Researcher: The target is a bacterial anti-sigma factor antagonist: MEIVTKKEKGAVVVLLNGKLDAGSSPELEKEIDKIAAEGEKHLILDLAQLSYISSAGLRVILAGSKKLKNKQGSLYVSALGSMVREVFEVSGFSSIIPIFPSSDEALKKIG

The starting design is a 63-residue minibinder: SESEFDAFIERIKRGELSPEERRYYLRVFLERGELDPERFLKAAFEYDLDAAEAYLEIIEGVF

The two are predicted to dock like this:
């Protein structure tokens, strides 16, 4: 899995390319931990290029979301494809994670 | 039953579940089709993150 991180106005955008599963989840967890340690409060996961997510991936998003909430921030997701959206809805994650059509829309809401 | 699930949600909000109780009740309510994922995660995310973690472990084979 490839991770591309961009600092934007008011948030950090993290683009994921590939599959978020047990094998790739540690890399995302490390990136979220680094961003939070640098003092960023708002993190947008851009999932436009994510083809698959397992429960291990959901766990990293859960932990990251809580970590940022504890710092008076939030974790947001954007650009869900239909398969990953189904996973979010069936698992109930859509009730606790703000979801946007795109990272640009999320950035507008945060700013 | 719905009243049993409501009571489970209240115990989550009050932090009154042991690790063993979290797994037991999650499995019971999932097996019965009585677990509302949105209500559960809203409560667990706010009040008992370990319950949310246990839920994800239990549903590992679903996704």
């Amino acid at each position: 899995m490839e991770i591309v991180t961009k600092k934007e106005k008011g948030a950090v955008v993290v683009l994921l390319n590939g599959k978020l599963d047990a094998g790739s989840s540690p890399e995302l967890e490390k990136e979220i931990d680094k961003i939070a340690a640098e003092g960023e409060k708002h993190l947008i996961l851009d999932l436009a290029q994510l083809s698959y997510i397992s429960s291990a991936g959901l766990r990293v998003i859960l932990a990251g979301s809580k970590k940022l909430k504890n710092k008076q921030g939030s974790l947001y997701v954007s650009a869900l494809g239909s398969m990953v959206r189904e996973v979010f809805e069936v698992s109930g994650f859509s009730s606790i994670i703000p979801i946007f059509p795109s990272s640009d829309e999320a950035l507008k809401k945060i700013g | 039953s719905e009243s049993e699930f409501d009571a489970f949600i209240e115990r989550i909000k009050r932090g009154e579940l042991s690790p063993e109780e979290r797994r037991y009740y999650l499995r019971v309510f999932l097996e019965r089709g009585e677990l509302d994922p949105e209500r559960f995660l809203k409560a667990a995310f706010e009040y008992d993150l370990d319950a949310a973690e246990a839920y994800l472990e239990i549903i590992e084979g679903v996704f």

How does it sit?

Modeller: Its third and fourth helices lie against a largely helical site. Binder L41, F45 and L56 cover a hydrophobic patch formed by target L58, L62, F93 and I96, while binder E46 and E53 pair with target K69 and R59. No binding has been measured, so every structure and outcome here is computed.

Researcher: Take the binder mutant Y55F/L56M. Y55 hydrogen-bonds to the backbone of target S91, and L56 packs against target L58, R59 and F93.

Modeller: It is predicted to be deleterious, so the starting design remains the parent, the best so far. F55 still touches S91 but has no hydroxyl to bond with, and M56 trades R59 for target S55 and L62. Either the lost bond or the floppier methionine could be responsible.

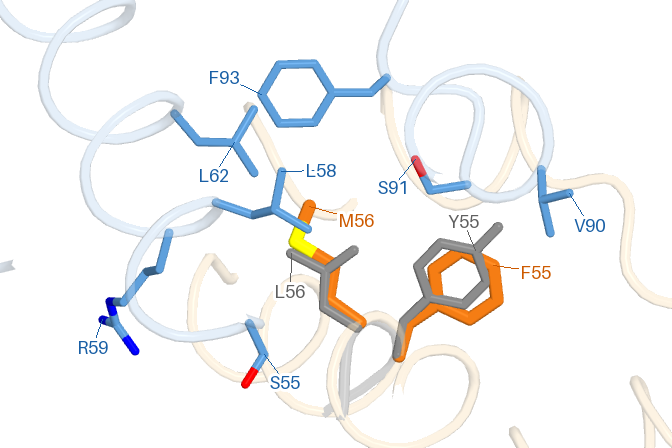
Y55F/L56M near target L58, S91 and F93, with the old binder overlaid on the new pose, old side chains gray, new ones orange and target residues blue. Dashes in these pictures mark polar contacts in a single prediction; a bond that most other predictions lack is treated as absent in the text.

Researcher: What about E38K/L41M/F45Y/E53L? On the target, E38 touches S95, L41 covers G92 and F93, F45 lies along L62, S65, K66, K69 and I96, and E53 pairs with R59.

Modeller: This mutant is predicted to be beneficial and becomes the parent. K38 gains a salt bridge to target E89 and a backbone hydrogen bond to S95. M41 reaches I96, Y45 hydrogen-bonds to S65, and L53 packs against R59 and L62. Fuller hydrophobic coverage and new polar links probably help, though no single swap can take the credit.

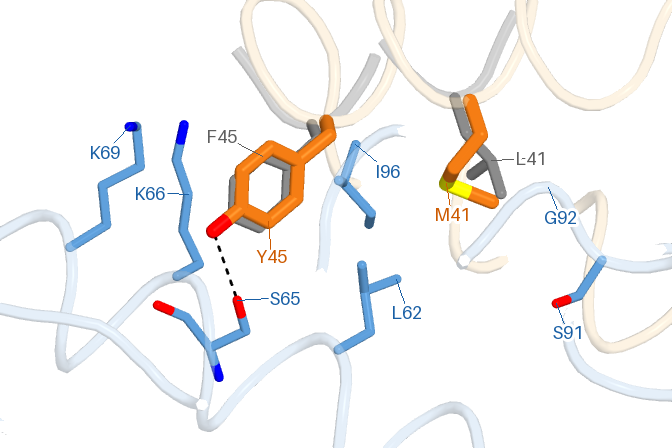
F45Y and L41M beside target L62, S65, G92 and I96.

Researcher: And K38L/L53P? K38 holds that bridge to target E89, and L53 rests on target R59 and L62.

Modeller: The prediction is strongly deleterious. L38 stays against S95 and touches G92, but cannot pair with E89. P53 loses L62, as does binder L56. Proline lacks the amide hydrogen a helix relies on, so it may also distort the fourth helix.

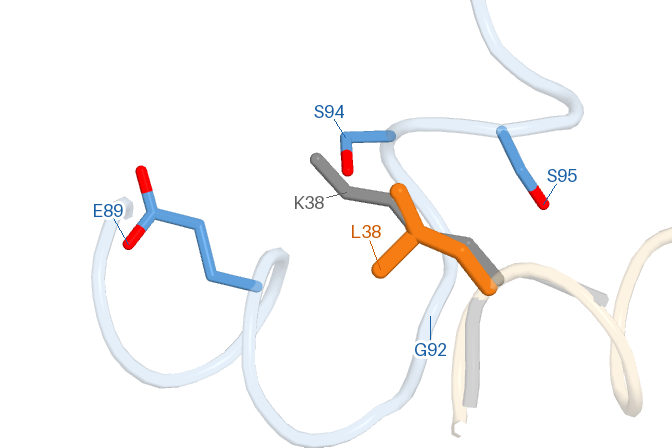
K38L near target E89, G92 and S95.

Researcher: Y45H changes just the ring that stretches from target L62 and I96 to K69 and bonds to S65.

Modeller: That swap is predicted to be deleterious. Histidine keeps a hydrogen bond to S65, but loses the one to its backbone and no longer reaches K69. A smaller, more polar ring probably covers this surface less well.

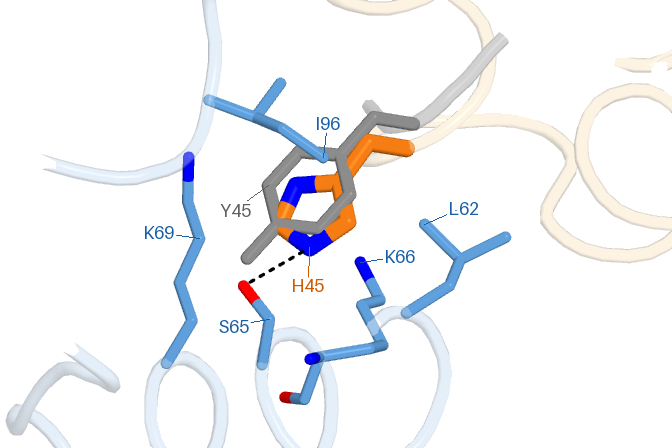
Y45H among target L62, S65, K66, K69 and I96.

Researcher: Consider K38E/Y45F/L53E/F63I. The first three restore starting residues where the parent engages target E89, S65 and L62. Binder F63, at the chain's end, touches target S54, S55, L58 and V87.

Modeller: Together they are predicted to be deleterious. The E89 bridge and S65 hydrogen bonds disappear, and I63 finds no stable contact. E53 recovers its bridge to target R59 but gives up L62. That charge pair apparently cannot offset the combined losses.

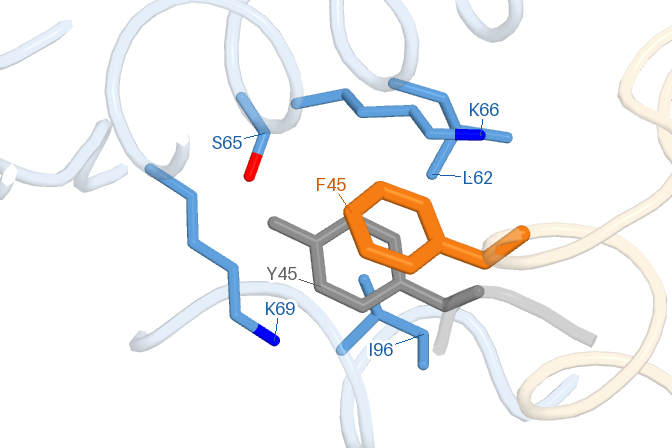
Y45F beside target L62, S65, K66 and I96.

Researcher: How does S18T/F63L fare? S18 is in a binder loop with no lasting target contact, and F63 still lies between target S54, S55, L58 and V87.

Modeller: It is predicted to be beneficial, and both swaps carry forward. T18 makes no lasting contact either, while L63 touches only target S55 and V87. Leucine may fit this edge more comfortably, but the contacts do not explain the gain, and T18 could contribute.

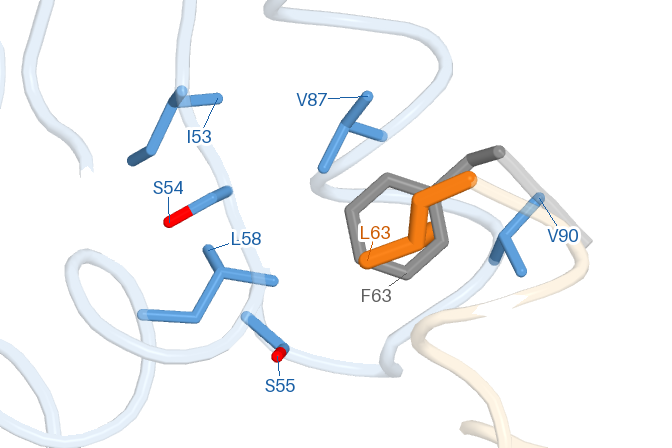
F63L near target S54, S55, L58 and V87.

Researcher: L49E puts a charge where leucine packs against target L62 and K66.

Modeller: The swap is predicted to be beneficial, giving a new parent. E49 only grazes K66, and binder L56 loses a contact with L62, so packing does not account for it. An acid may suit the positive surroundings of target K66 and K69, although it forms no salt bridge.

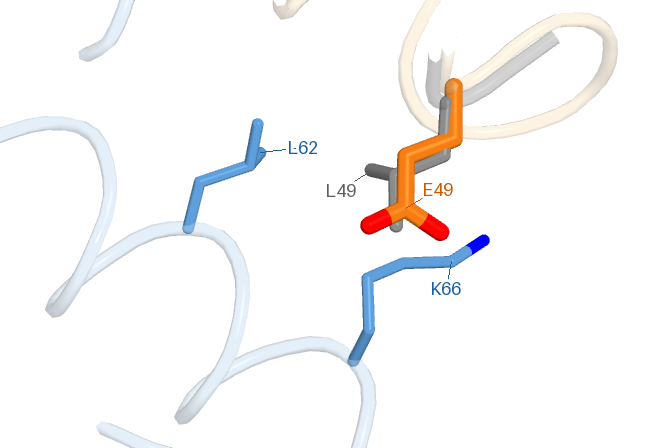
L49E beside target L62 and K66.

Researcher: What of K38R/E60Y? K38 pairs with target E89, and E60 hydrogen-bonds to target S55.

Modeller: This pair is predicted to be strongly deleterious. R38 keeps the positive charge but bonds to target S94 instead of E89. Y60 lies against target S54 and S55 without the hydrogen bond, and binder L63 loses S55. Either larger side chain might be a poor fit.

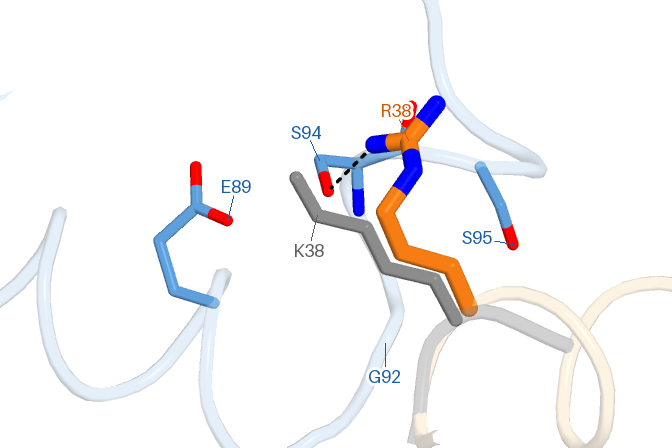
K38R near target E89, S94 and S95.

Researcher: In K42L/I59W, binder K42 only brushes target S95 and I96, while binder I59 sits on target S91.

Modeller: A strongly deleterious effect is predicted. L42 stays marginal. W59 adds target V90, but binder L63 loses both S55 and V87, and the hydrogen bond from binder Y55 moves from the backbone of V90 to that of S91. The bulky indole may displace its neighbours, though it is not tested alone.

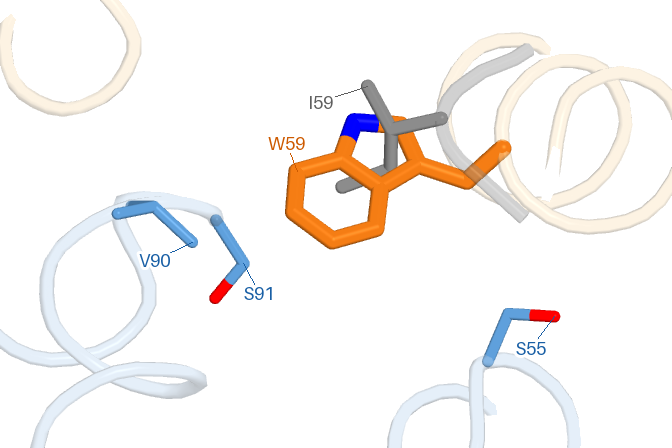
I59W beside target S55, V90 and S91.

Researcher: E57D shortens a fourth-helix acid that has no persistent target contact.

Modeller: That is predicted to be neutral, and the parent keeps E57. D57 does form a salt bridge with target R59. Exposed charge pairs compete with water, which may be why it adds nothing discernible.

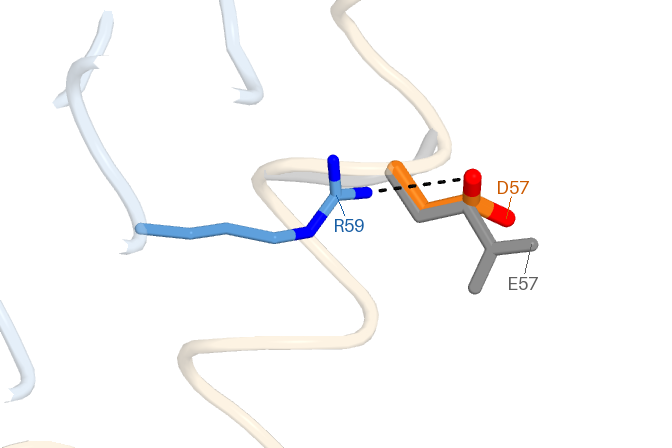
E57D and target R59.

Researcher: And L53H/L63F? L53 covers target R59 and L62, and L63 touches target S55 and V87.

Modeller: The mutant is predicted to be deleterious. H53 retains R59 but loses L62, while F63 keeps V87 and exchanges S55 for S54 and L58. Like proline and glutamate before it, histidine leaves L62 less covered, a plausible cost, though the phenylalanine may share the blame.

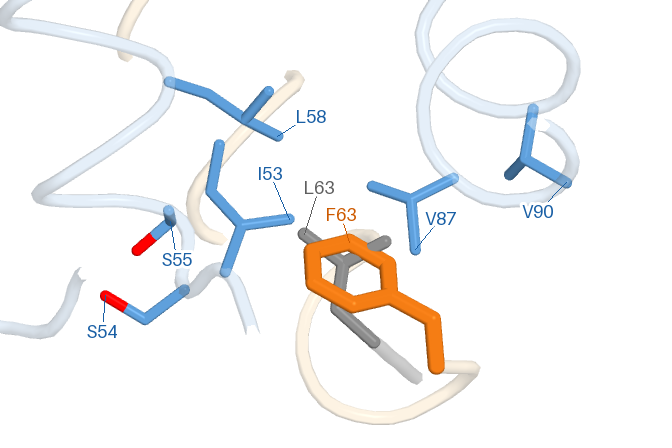
L63F near target S54, S55, L58 and V87.

Researcher: K38E/M41L/Y45F/L63F restores starting residues at positions now touching target E89, I96, S65 and V87, respectively.

Modeller: The combination is predicted to be strongly deleterious. E38 loses the E89 bridge, L41 falls short of I96, F45 cannot bond to S65, and F63 shifts to V90 and S91. The third helix probably loses much of its grip, and E38 may also be repelled by E89.

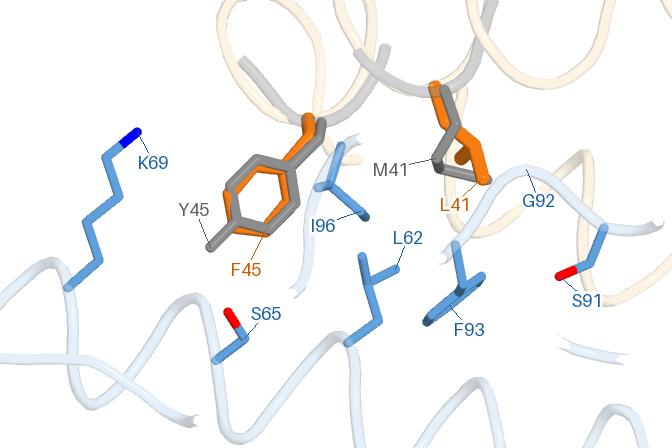
Y45F and M41L near target S65, G92, F93 and I96.

Researcher: What happens with M41S alone? The methionine lies across target G92, F93 and I96.

Modeller: It too is predicted to be strongly deleterious. S41 touches G92 and hydrogen-bonds to the backbone of target S91, but reaches neither F93 nor I96. Binder Y45 also loses packing against S65 and K69. A small polar residue seems to leave a hydrophobic gap that the new bond cannot make up for.

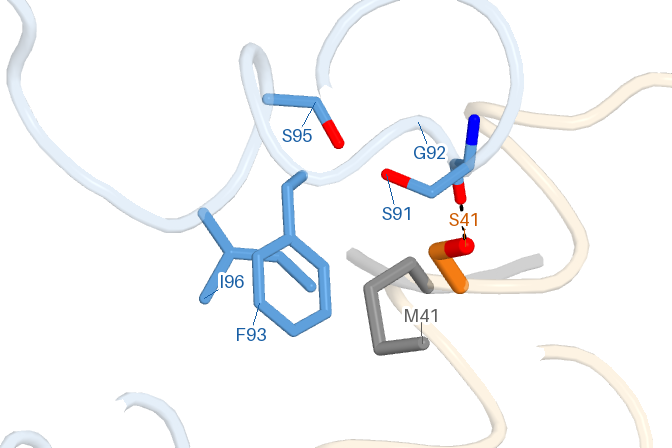
M41S beside target S91, G92, F93 and I96.

Researcher: Take E46I/E49Q/L53D/Y55E. On the target, E46 pairs with K69, E49 grazes K66, L53 covers R59 and L62, and Y55 bonds to the backbone of V90.

Modeller: This is predicted to be strongly deleterious. The binder cannot be placed reliably, so there are no new contacts to read. Removing a salt bridge while putting acids at packing positions is a likely cause, but the swaps cannot be separated.

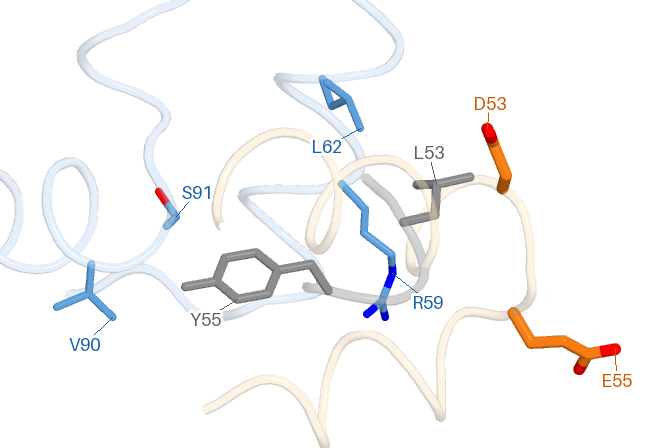
L53D and Y55E near target R59, L62, V90 and S91, with the mutant overlaid on the parent's pose.

Researcher: How about L53E/E60G/G61P/L63I? L53 rests on target R59 and L62, E60 bonds to target S55, G61 has no regular partner, and L63 touches S55 and V87.

Modeller: The predicted effect is deleterious. E53 and G60 hardly meet their former partners, P61 gains none, and I63 keeps only S55. Besides the thinner packing, adjacent glycine and proline may fray the end of the helix.

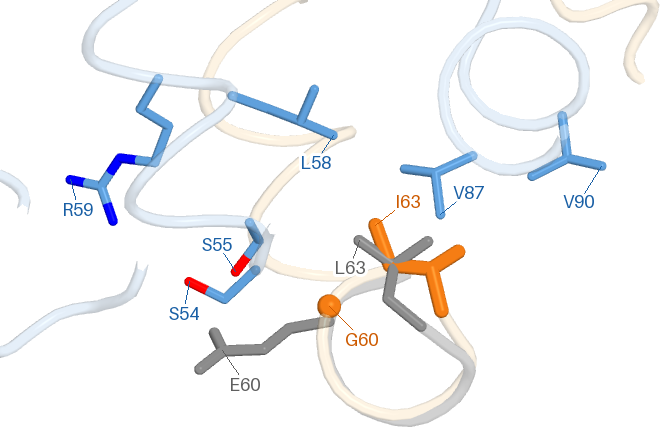
L63I and E60G near target S55, R59 and V87.

Researcher: M41Y puts an aromatic ring where methionine meets target G92, F93 and I96.

Modeller: That swap is predicted to be strongly deleterious, and no dependable pose emerges. Tyrosine is probably too broad and rigid here. Taken with the serine result, it suggests a snug space that needs filling with something slender and nonpolar.

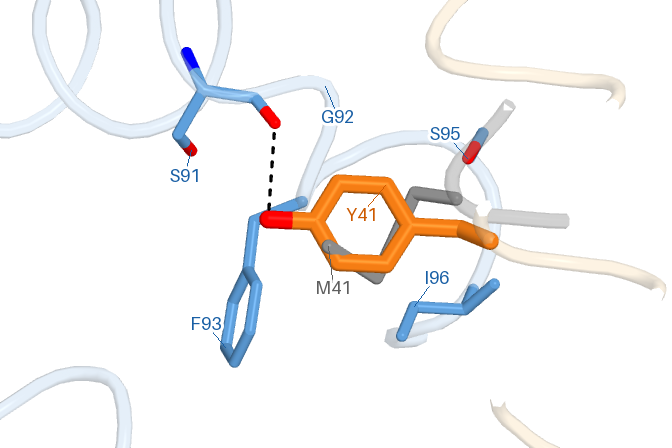
M41Y among target G92, F93, S95 and I96.

Researcher: E60K/L63I reverses the charge of the residue bonded to target S55 and alters the leucine against target S55 and V87.

Modeller: It is predicted to be neutral, so the parent stands. K60 scarcely touches S55, I63 keeps both contacts and adds target V90, and binder E57 pairs with target R59. The bond from E60 looks dispensable, unless those gains mask its loss.

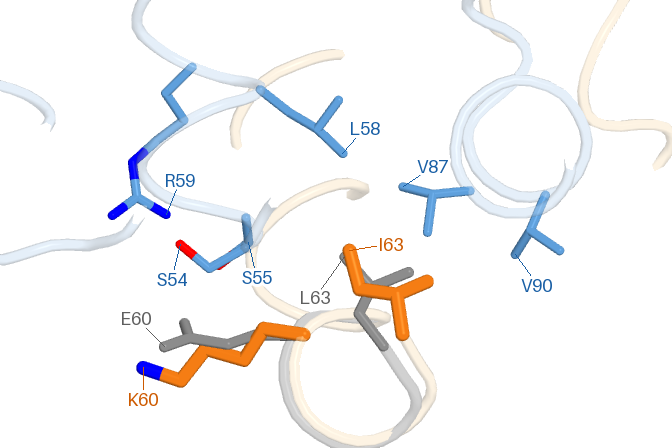
L63I and E60K near target S55, R59, V87 and V90.

Researcher: E2K is a charge reversal in the binder's first helix, where E2 has no steady partner on the target.

Modeller: The prediction is neutral, and the swap is not kept. K2 makes no contact either, and is probably too remote to matter.

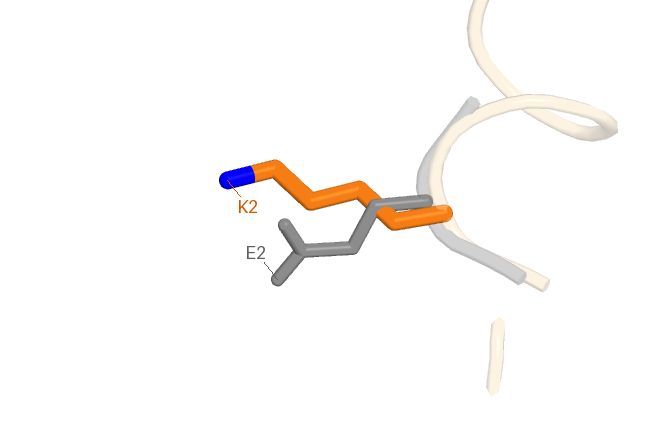
E2K, with no target residue near enough to be drawn.

Researcher: And L56E, where the leucine packs against target L58, R59 and F93?

Modeller: It is predicted to be strongly deleterious, with no trustworthy placement of the binder. Although R59 is close, burying a carboxylate against L58 and F93 would probably cost more than pairing with it could return.

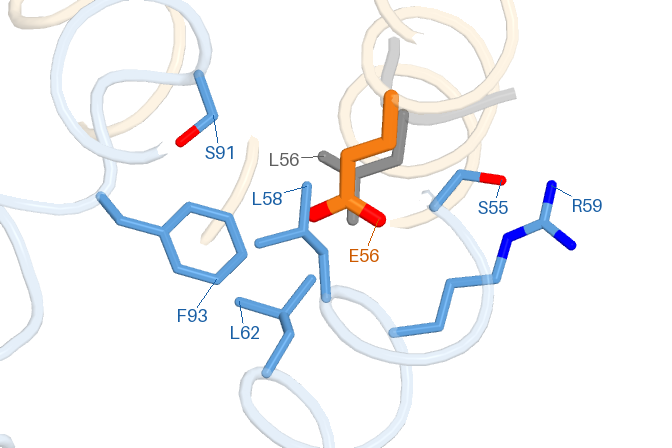
L56E among target L58, R59, L62 and F93.

Researcher: Which design comes out best overall?

Modeller: The parent carrying S18T/E38K/L41M/F45Y/L49E/E53L/F63L is predicted to be far better than the start, with a confidently modelled interface. Its sequence is: SESEFDAFIERIKRGELTPEERRYYLRVFLERGELDPKRFMKAAYEYDEDAALAYLEIIEGVL

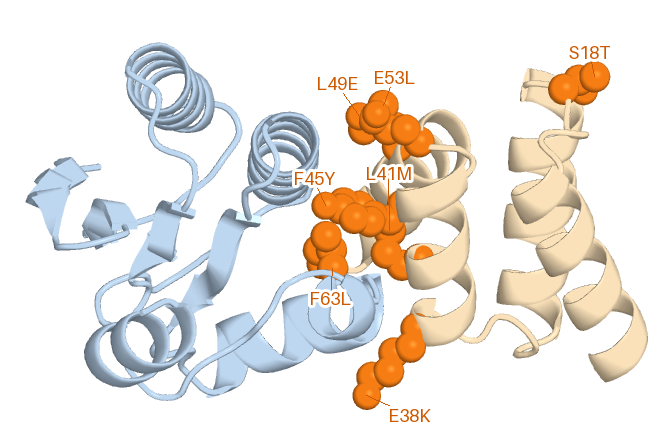
The whole final complex, with the target pale blue, the binder pale orange and side chains that differ from the start as orange spheres.

Researcher: So what does this target want from a binder?

Modeller: The predictions favor a close-fitting hydrophobic centre: binder M41 over target G92, F93 and I96, L56 against L58 and F93, and Y45 along L62 and I96 while bonding to S65. Single swaps support these three positions most directly.

Around them, on less direct evidence, the predictions favor binder L53 covering target L62, K38 paired with target E89, E46 paired with target K69, and Y55 bonded to the target backbone near V90. Moderate aliphatic side chains appear to suit binder positions 59 and 63, and glutamate is preferred to leucine at 49.

They disfavor a small polar residue or a bulky ring at binder position 41, an acid at 56, histidine at 45 and, tentatively, proline in the fourth helix. Extra salt bridges to target R59 show no clear predicted benefit and seem a poor trade for hydrophobic packing.